Side-chain changes in a minibinder against the tRNA methyltransferase TrmO

The chemical problem at this site was to cover nonpolar and aromatic side chains, many of them on strands, while accommodating the acidic and basic groups around them. The target was tRNA (N6-threonylcarbamoyladenosine(37)-N6)-methyltransferase TrmO from a Deltaproteobacteria bacterium, possibly a single domain of it, and the binder was a 79-residue miniprotein. All structures were modelled, and every statement about binding is a prediction from those models, not a measurement.

Target sequence: MKFWAKAIGVIHSPFKVPEEAPQQGAWSEAISEIEVFEQFAAGLEGLQGASHILVLYWCHRSSREMLHAKPPHEERPKGVFATRSPHRPNPIALCVAKVLEMKGRTLKVKGLDALDGSPLIDLKPYYRELDALPDDPEST

Starting binder sequence: GFDYDAYDWQNLSLEQTEELAAISEAMDRAGKPEDALMLWFNTDNFVYSSGLNKTNKKLIRRLDDLNAAIVAELRRQRQ

This is the structural model for those sequences.
Amino acid sequence: MKFWAKAIGVIHSPFKVPEEAPQQGAWSEAISEIEVFEQFAAGLEGLQGASHILVLYWCHRSSREMLHAKPPHEERPKGVFATRSPHRPNPIALCVAKVLEMKGRTLKVKGLDALDGSPLIDLKPYYRELDALPDDPEST
Amino acid sequence: GFDYDAYDWQNLSLEQTEELAAISEAMDRAGKPEDALMLWFNTDNFVYSSGLNKTNKKLIRRLDDLNAAIVAELRRQRQ
Repeated sequence: MKFWAKAIGVIHSPFKVPEEAPQQGAWSEAISEIEVFEQFAAGLEGLQGASHILVLYWCHRSSREMLHAKPPHEERPKGVFATRSPHRPNPIALCVAKVLEMKGRTLKVKGLDALDGSPLIDLKPYYRELDALPDDPEST
Repeated sequence: GFDYDAYDWQNLSLEQTEELAAISEAMDRAGKPEDALMLWFNTDNFVYSSGLNKTNKKLIRRLDDLNAAIVAELRRQRQ
């Protein structure tokens, strides 16, 4: 199989190494910039005015070999798909980010924890009805 | 443009991997950092998925430097 993937953009952030990433993203003052490449810019049509977005980006420095991870607050390792560990076969991260500004192909966001230079894989609008379903408590 | 389908991305040789890094570097120097990043991404992913990252520290350093250069050029072009 000849699988390859498109990076549709790049993340610009102040975090150059993993140790600089936000410890407490909600009150971090850090602003990241999501740049969507020119050839994909038409895909941003209709996203104007969104308060929050789902950002899928690549953790390019993560290990691809791990099928288990131990969350920090848990005693035992779990299968990697039962965790949010970036060390996984396809190191795709999912982050909900607050949109501060959108100009052209660039979104300034808050709450994004990606390293500078992380490939952007996809963007989706945040829909409270879909992404925050408090009447569906079975999400574990 | 670059023909991604000309390569078997599941089974690159070290020589092909170094060639792809060089092509990405050339794209960036030619002022095409978006194309460079896309090629860099697939090349870097092969290096980590294949285990070449464990035995080839110079290649990893080259890819890290290339990512930084591409990001700097993207930033410069967008001001």

Each step made one change to the working design, meaning the best binder so far, and was compared with it.

Step 1. N45R was predicted to bind more tightly. The asparagine, in binder helix 2, had rested against target W58. Arginine kept that contact and added a hydrogen bond to the backbone of target F3, while binder W9 and Q10 also settled against F3. The longer side chain may have helped secure the target's N-terminal loop. The change was carried forward.

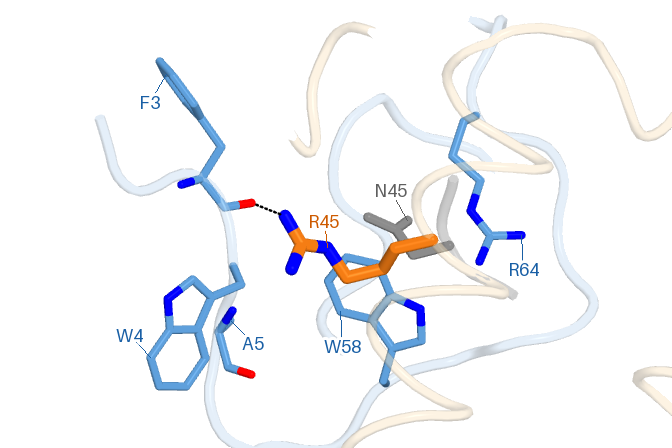
N45R near target F3, W4 and W58, with the old side chain in gray, the new one in orange and target residues in blue. Only one of the repeated predictions is pictured each time, with dashes for its possible hydrogen bonds; only those that persist from model to model count as bonds in the text.

Step 2. D35Y was expected to hurt severely. The aspartate in helix 2 had only grazed target Q39, yet the tyrosine variant could not be placed reliably on the target. So slight a contact did not explain the loss, and aspartate stayed.

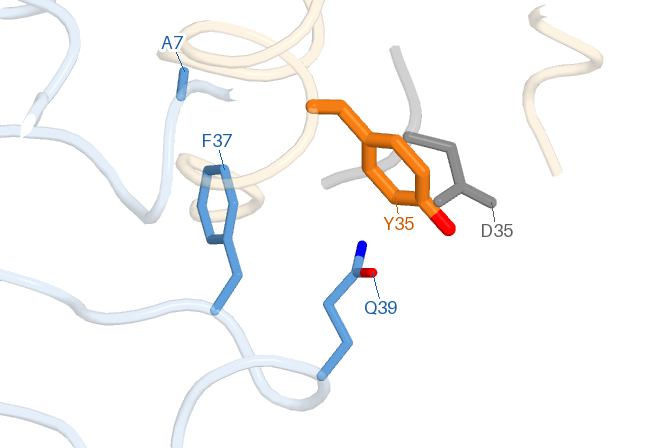
D35Y, laid onto the earlier design's pose, near target A7, F37 and Q39.

Step 3. With E34F, predicted binding was far weaker. Although close to the like charge of target E35, this helix 2 glutamate had formed a salt bridge with target R105, hydrogen-bonded to the E38 backbone and lain against target F37. Phenylalanine can make neither polar interaction, which probably explains why no dependable complex emerged. The change was dropped.

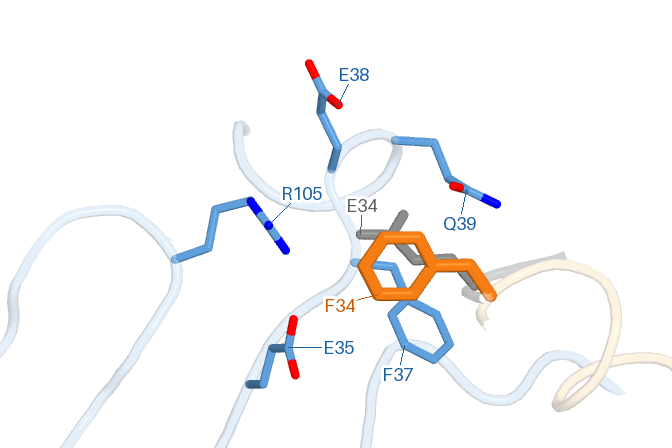
E34F among target E35, F37, E38 and R105.

Step 4. L74F was predicted to bind more weakly. The leucine in helix 3 had covered target V10 and F37, and phenylalanine reached H12 as well. Other contacts formed, but binder E34 lost its hydrogen bond to target E38, and binder W40 left target P119. The ring may have shifted the binder out of its better fit, and leucine was retained.

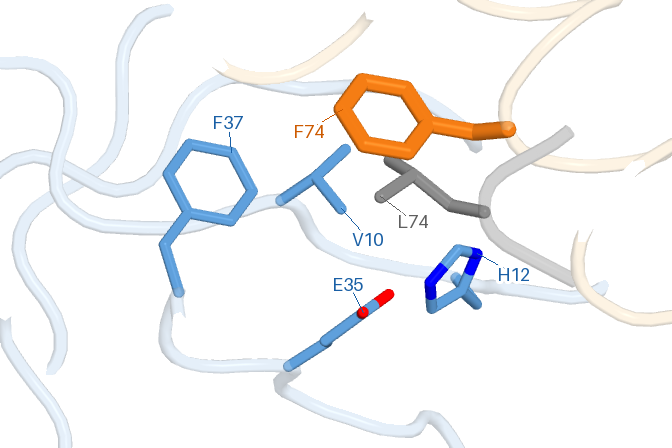
L74F beside target V10, H12 and F37.

Step 5. K54E was expected to hurt. The lysine, in a binder loop, had formed a salt bridge with target E65, whereas glutamate found no lasting partner. Binder D8 and W9 gained contacts at the target's N-terminus, but binder F41 lost target I121. Replacing an attractive charge with a repulsive one was the likely cost, and lysine stayed.

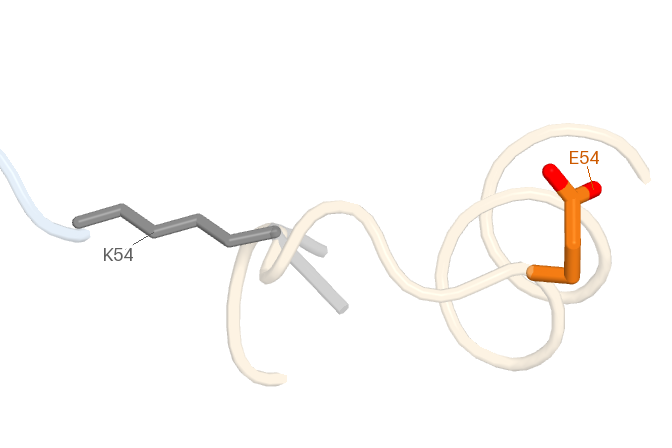
K54E, with the old binder laid onto the new pose and no target residue close enough to be drawn.

Step 6. For V71E, the prediction was much weaker binding. The valine in helix 3 had sat just within reach of target V10, H12, D116 and G117, and the glutamate variant had no reliable bound position. A longer, negative side chain may have been poorly tolerated between nonpolar V10 and acidic D116. Valine was kept.

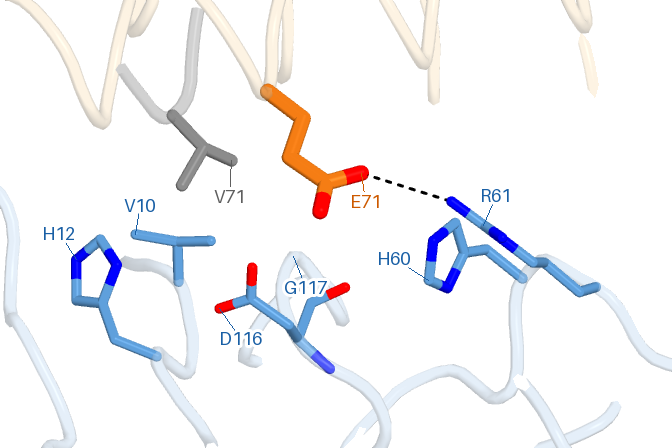
V71E near target V10, H12, D116 and G117.

Step 7. L37W was predicted to bind more weakly. The helix 2 leucine had contacted target V10 and F37. Tryptophan extended to target A7, S118 and P119 and hydrogen-bonded to the G9 backbone, but binder L74 lost V10 and the contacts at the target's N-terminus rearranged. The indole may have been too large to fit without displacing its neighbors. The change was dropped despite its wider reach.

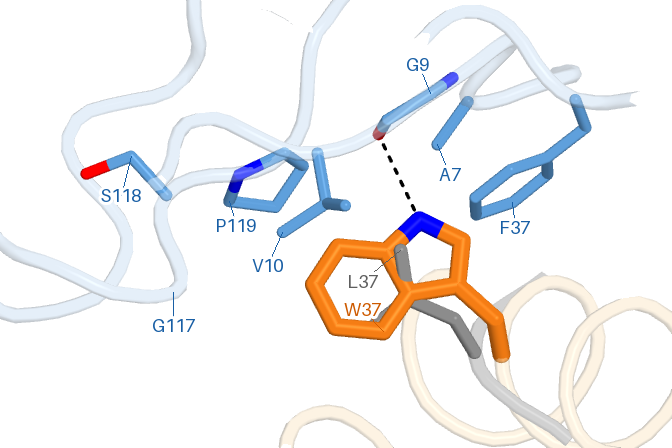
L37W against target A7, G9, V10, F37 and P119.

Step 8. Y4V left predicted binding about the same. Valine, like tyrosine, lay against target W4 from the binder's N-terminal loop. Binder D5 lost its hydrogen bond to that tryptophan, while binder F2 and M38 gained contact with it, perhaps in compensation. The working design kept tyrosine.

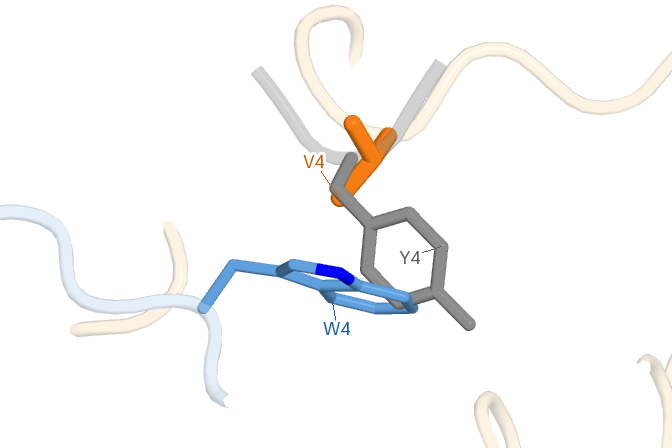
Y4V next to target W4.

Step 9. L37F was expected to help. Phenylalanine preserved the leucine's contacts with target V10 and F37 and added A7 and P119. Binder M38 also reached target A7, although binder Q10 slipped off target F3. The ring appeared to fill this nonpolar patch more fully than leucine without the bulk of tryptophan. It joined N45R in the working design.

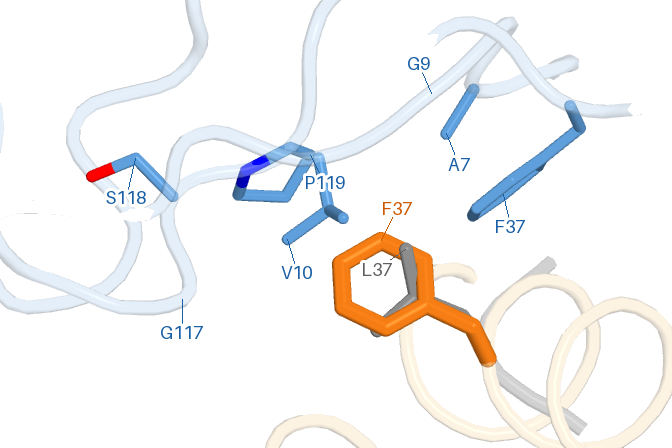
L37F against target A7, V10, F37 and P119.

Step 10. Q10D made no appreciable difference to predicted binding. Glutamine and aspartate alike only brushed target M1, suggesting that this binder loop position contributed little. Glutamine remained.

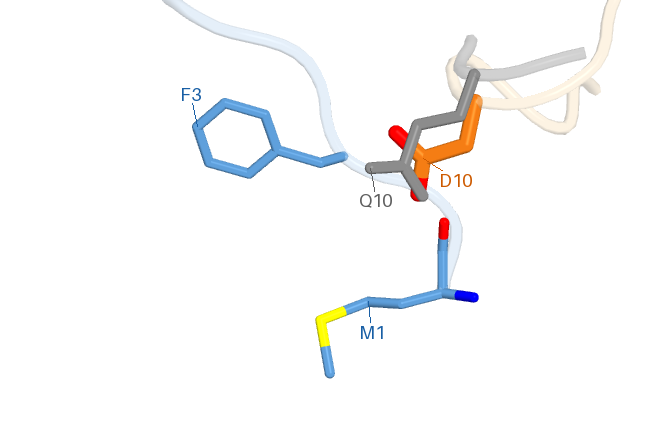
Q10D near target M1 and F3.

Step 11. L74H was predicted to bind far more weakly. In the working design the leucine now lay against target E35 and F37, and the histidine variant yielded no trustworthy complex. Together with L74F, this suggested that the position suited an aliphatic side chain better than a ring, especially a polar one. Leucine stayed.

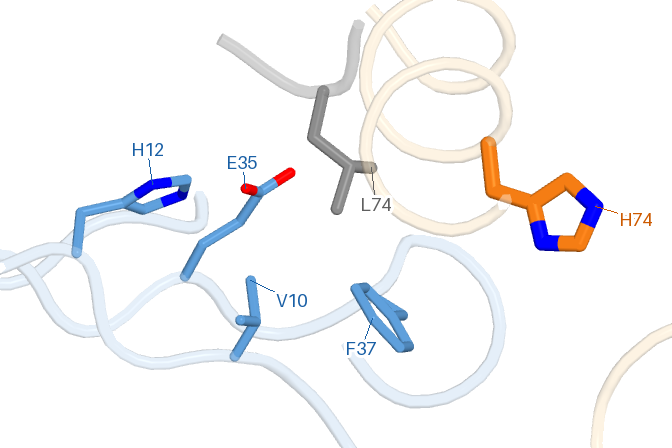
L74H, laid onto the earlier design's pose, near target V10, H12, E35 and F37.

Step 12. Y48S was expected neither to help nor to hurt. The helix 2 tyrosine had leaned on target R64, and serine hydrogen-bonded to it instead, as did the backbone of binder R45. Polar bonds apparently made up for the lost ring, but the change was not adopted.

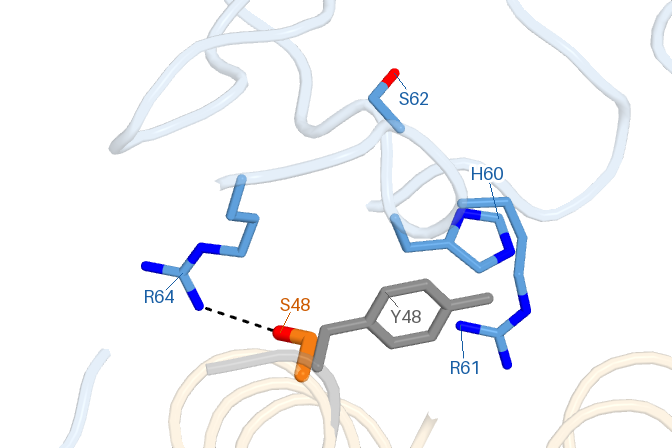
Y48S near target R61, S62 and R64.

Step 13. W40N was expected to hurt badly. The tryptophan in helix 2 had spanned target H60 and P119, and without it the binder could not be docked convincingly. Small, polar asparagine presumably could not replace the broad face that an indole offers to histidine and proline rings. Tryptophan was retained.

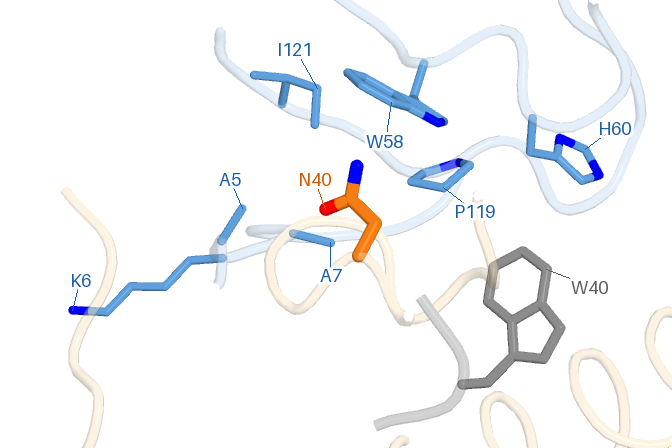
W40N, laid onto the earlier design's pose, near target W58, H60 and P119.

Step 14. With Y4W, predicted binding was essentially unchanged. The new tryptophan met target W4 as the tyrosine had, and binder D5 again lost its hydrogen bond to that target residue. The larger ring offered no evident advantage and was not kept.

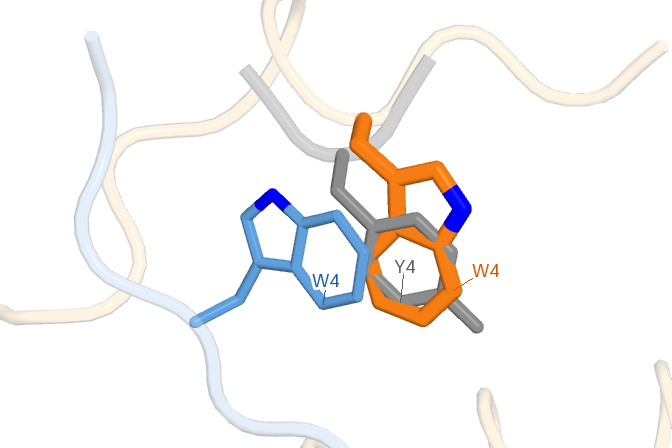
Y4W next to target W4.

Step 15. R75E was predicted to bind much more weakly. The helix 3 arginine had hydrogen-bonded to target H12 and formed a salt bridge with D116, despite the nearby positive charge of target K16. The glutamate variant had no credible pose. Pairing with D116 seemed to matter more than any repulsion from K16, and arginine stayed.

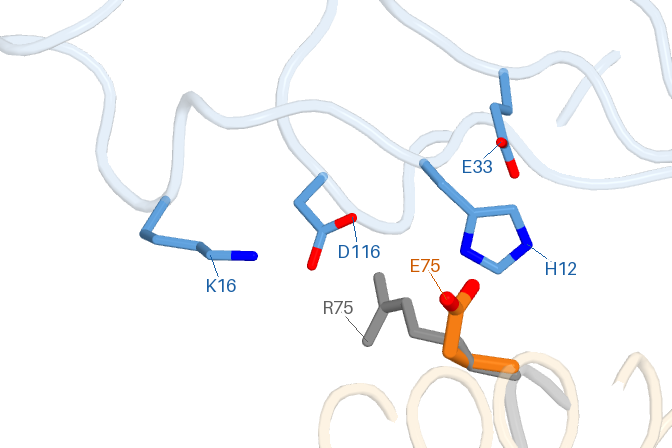
R75E, laid onto the earlier design's pose, near target H12, K16 and D116.

Step 16. For F37I, predicted binding was far weaker. Isoleucine held target V10 and F37 but gave up A7 and P119. Binder E34 also lost its hydrogen bond to target E38, and binder M38 left target K6. Isoleucine touched the same residues as the original leucine, so shorter reach may have been only part of the cost, with its branching near the backbone also fitting poorly. Phenylalanine was kept.

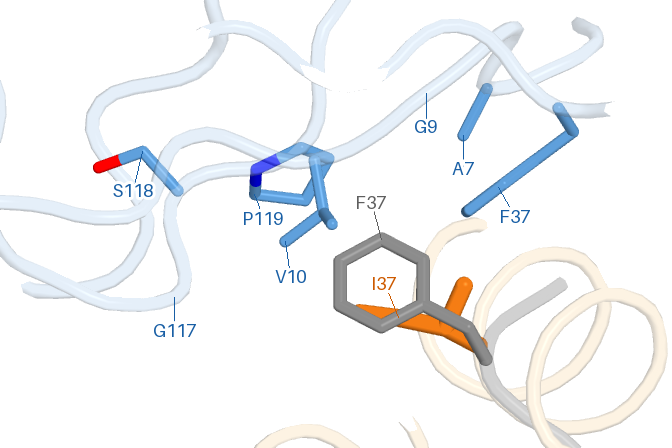
Binder F37I against target A7, V10, F37 and P119.

Step 17. W9V was expected to hurt. This loop tryptophan had lain against target F3 and W4, whereas valine made no persistent contact. Binder Y4 and D5 lost their hold on target W4 too, although binder M38 and R45 found new partners. The indole probably anchored the surrounding loop, and it was retained.

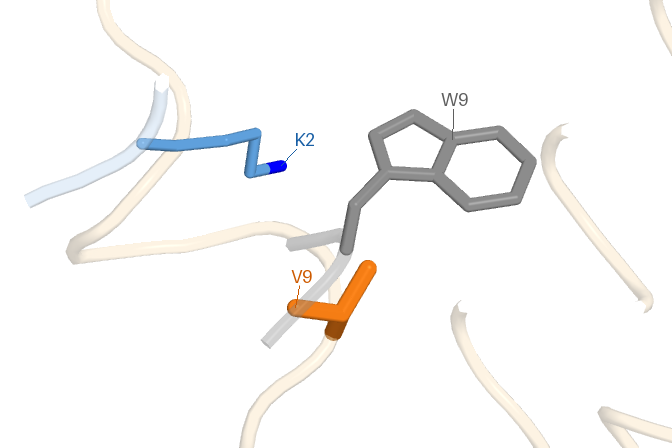
W9V, with the old binder laid onto the new pose, near target K2.

Step 18. Y4L was predicted to bind about as tightly as the working design. Leucine contacted target W4 just as tyrosine, valine and tryptophan had, suggesting little preference among these side chains. Tyrosine remained.

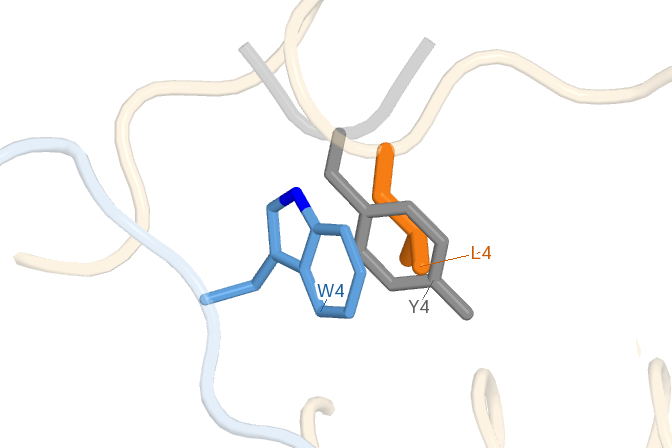
Y4L next to target W4.

The best design overall carried N45R and L37F. It was predicted to bind far more tightly than the starting binder, and its interface was modelled with confidence. In that model binder R45 still lay against target W58, although its hydrogen bond to F3 was no longer seen.

Final binder sequence: GFDYDAYDWQNLSLEQTEELAAISEAMDRAGKPEDAFMLWFNTDRFVYSSGLNKTNKKLIRRLDDLNAAIVAELRRQRQ

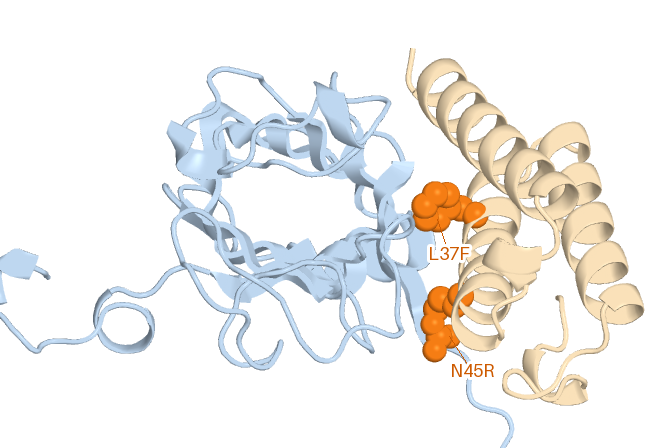
The whole final complex, with the target in pale blue, the binder in pale orange and the side chains that differ from the start as orange spheres.

The predictions favored a nonpolar center built on binder helix 2, with phenylalanine at 37 over target A7, V10, F37 and P119, and tryptophan at 40 over target H60 and P119. Binder M38 and F41 also covered the target's strands but were never varied. Leucine was preferred at binder 74, tryptophan at 9 against target F3 and W4, and arginine at 45 beside target W58. Around this center, the models favored complementary charges, pairing binder E34 with target R105, K54 with target E65, and R75 with target D116. Binder positions 4, 10 and 48 tolerated the substitutions tried.

The predictions disfavored removing or reversing those paired charges, shrinking binder W9 or W40, and placing tyrosine at 35, glutamate at 71, or phenylalanine or histidine at 74. At binder 37, they favored a ring of moderate size over both the smaller aliphatic side chains and the bulkier tryptophan.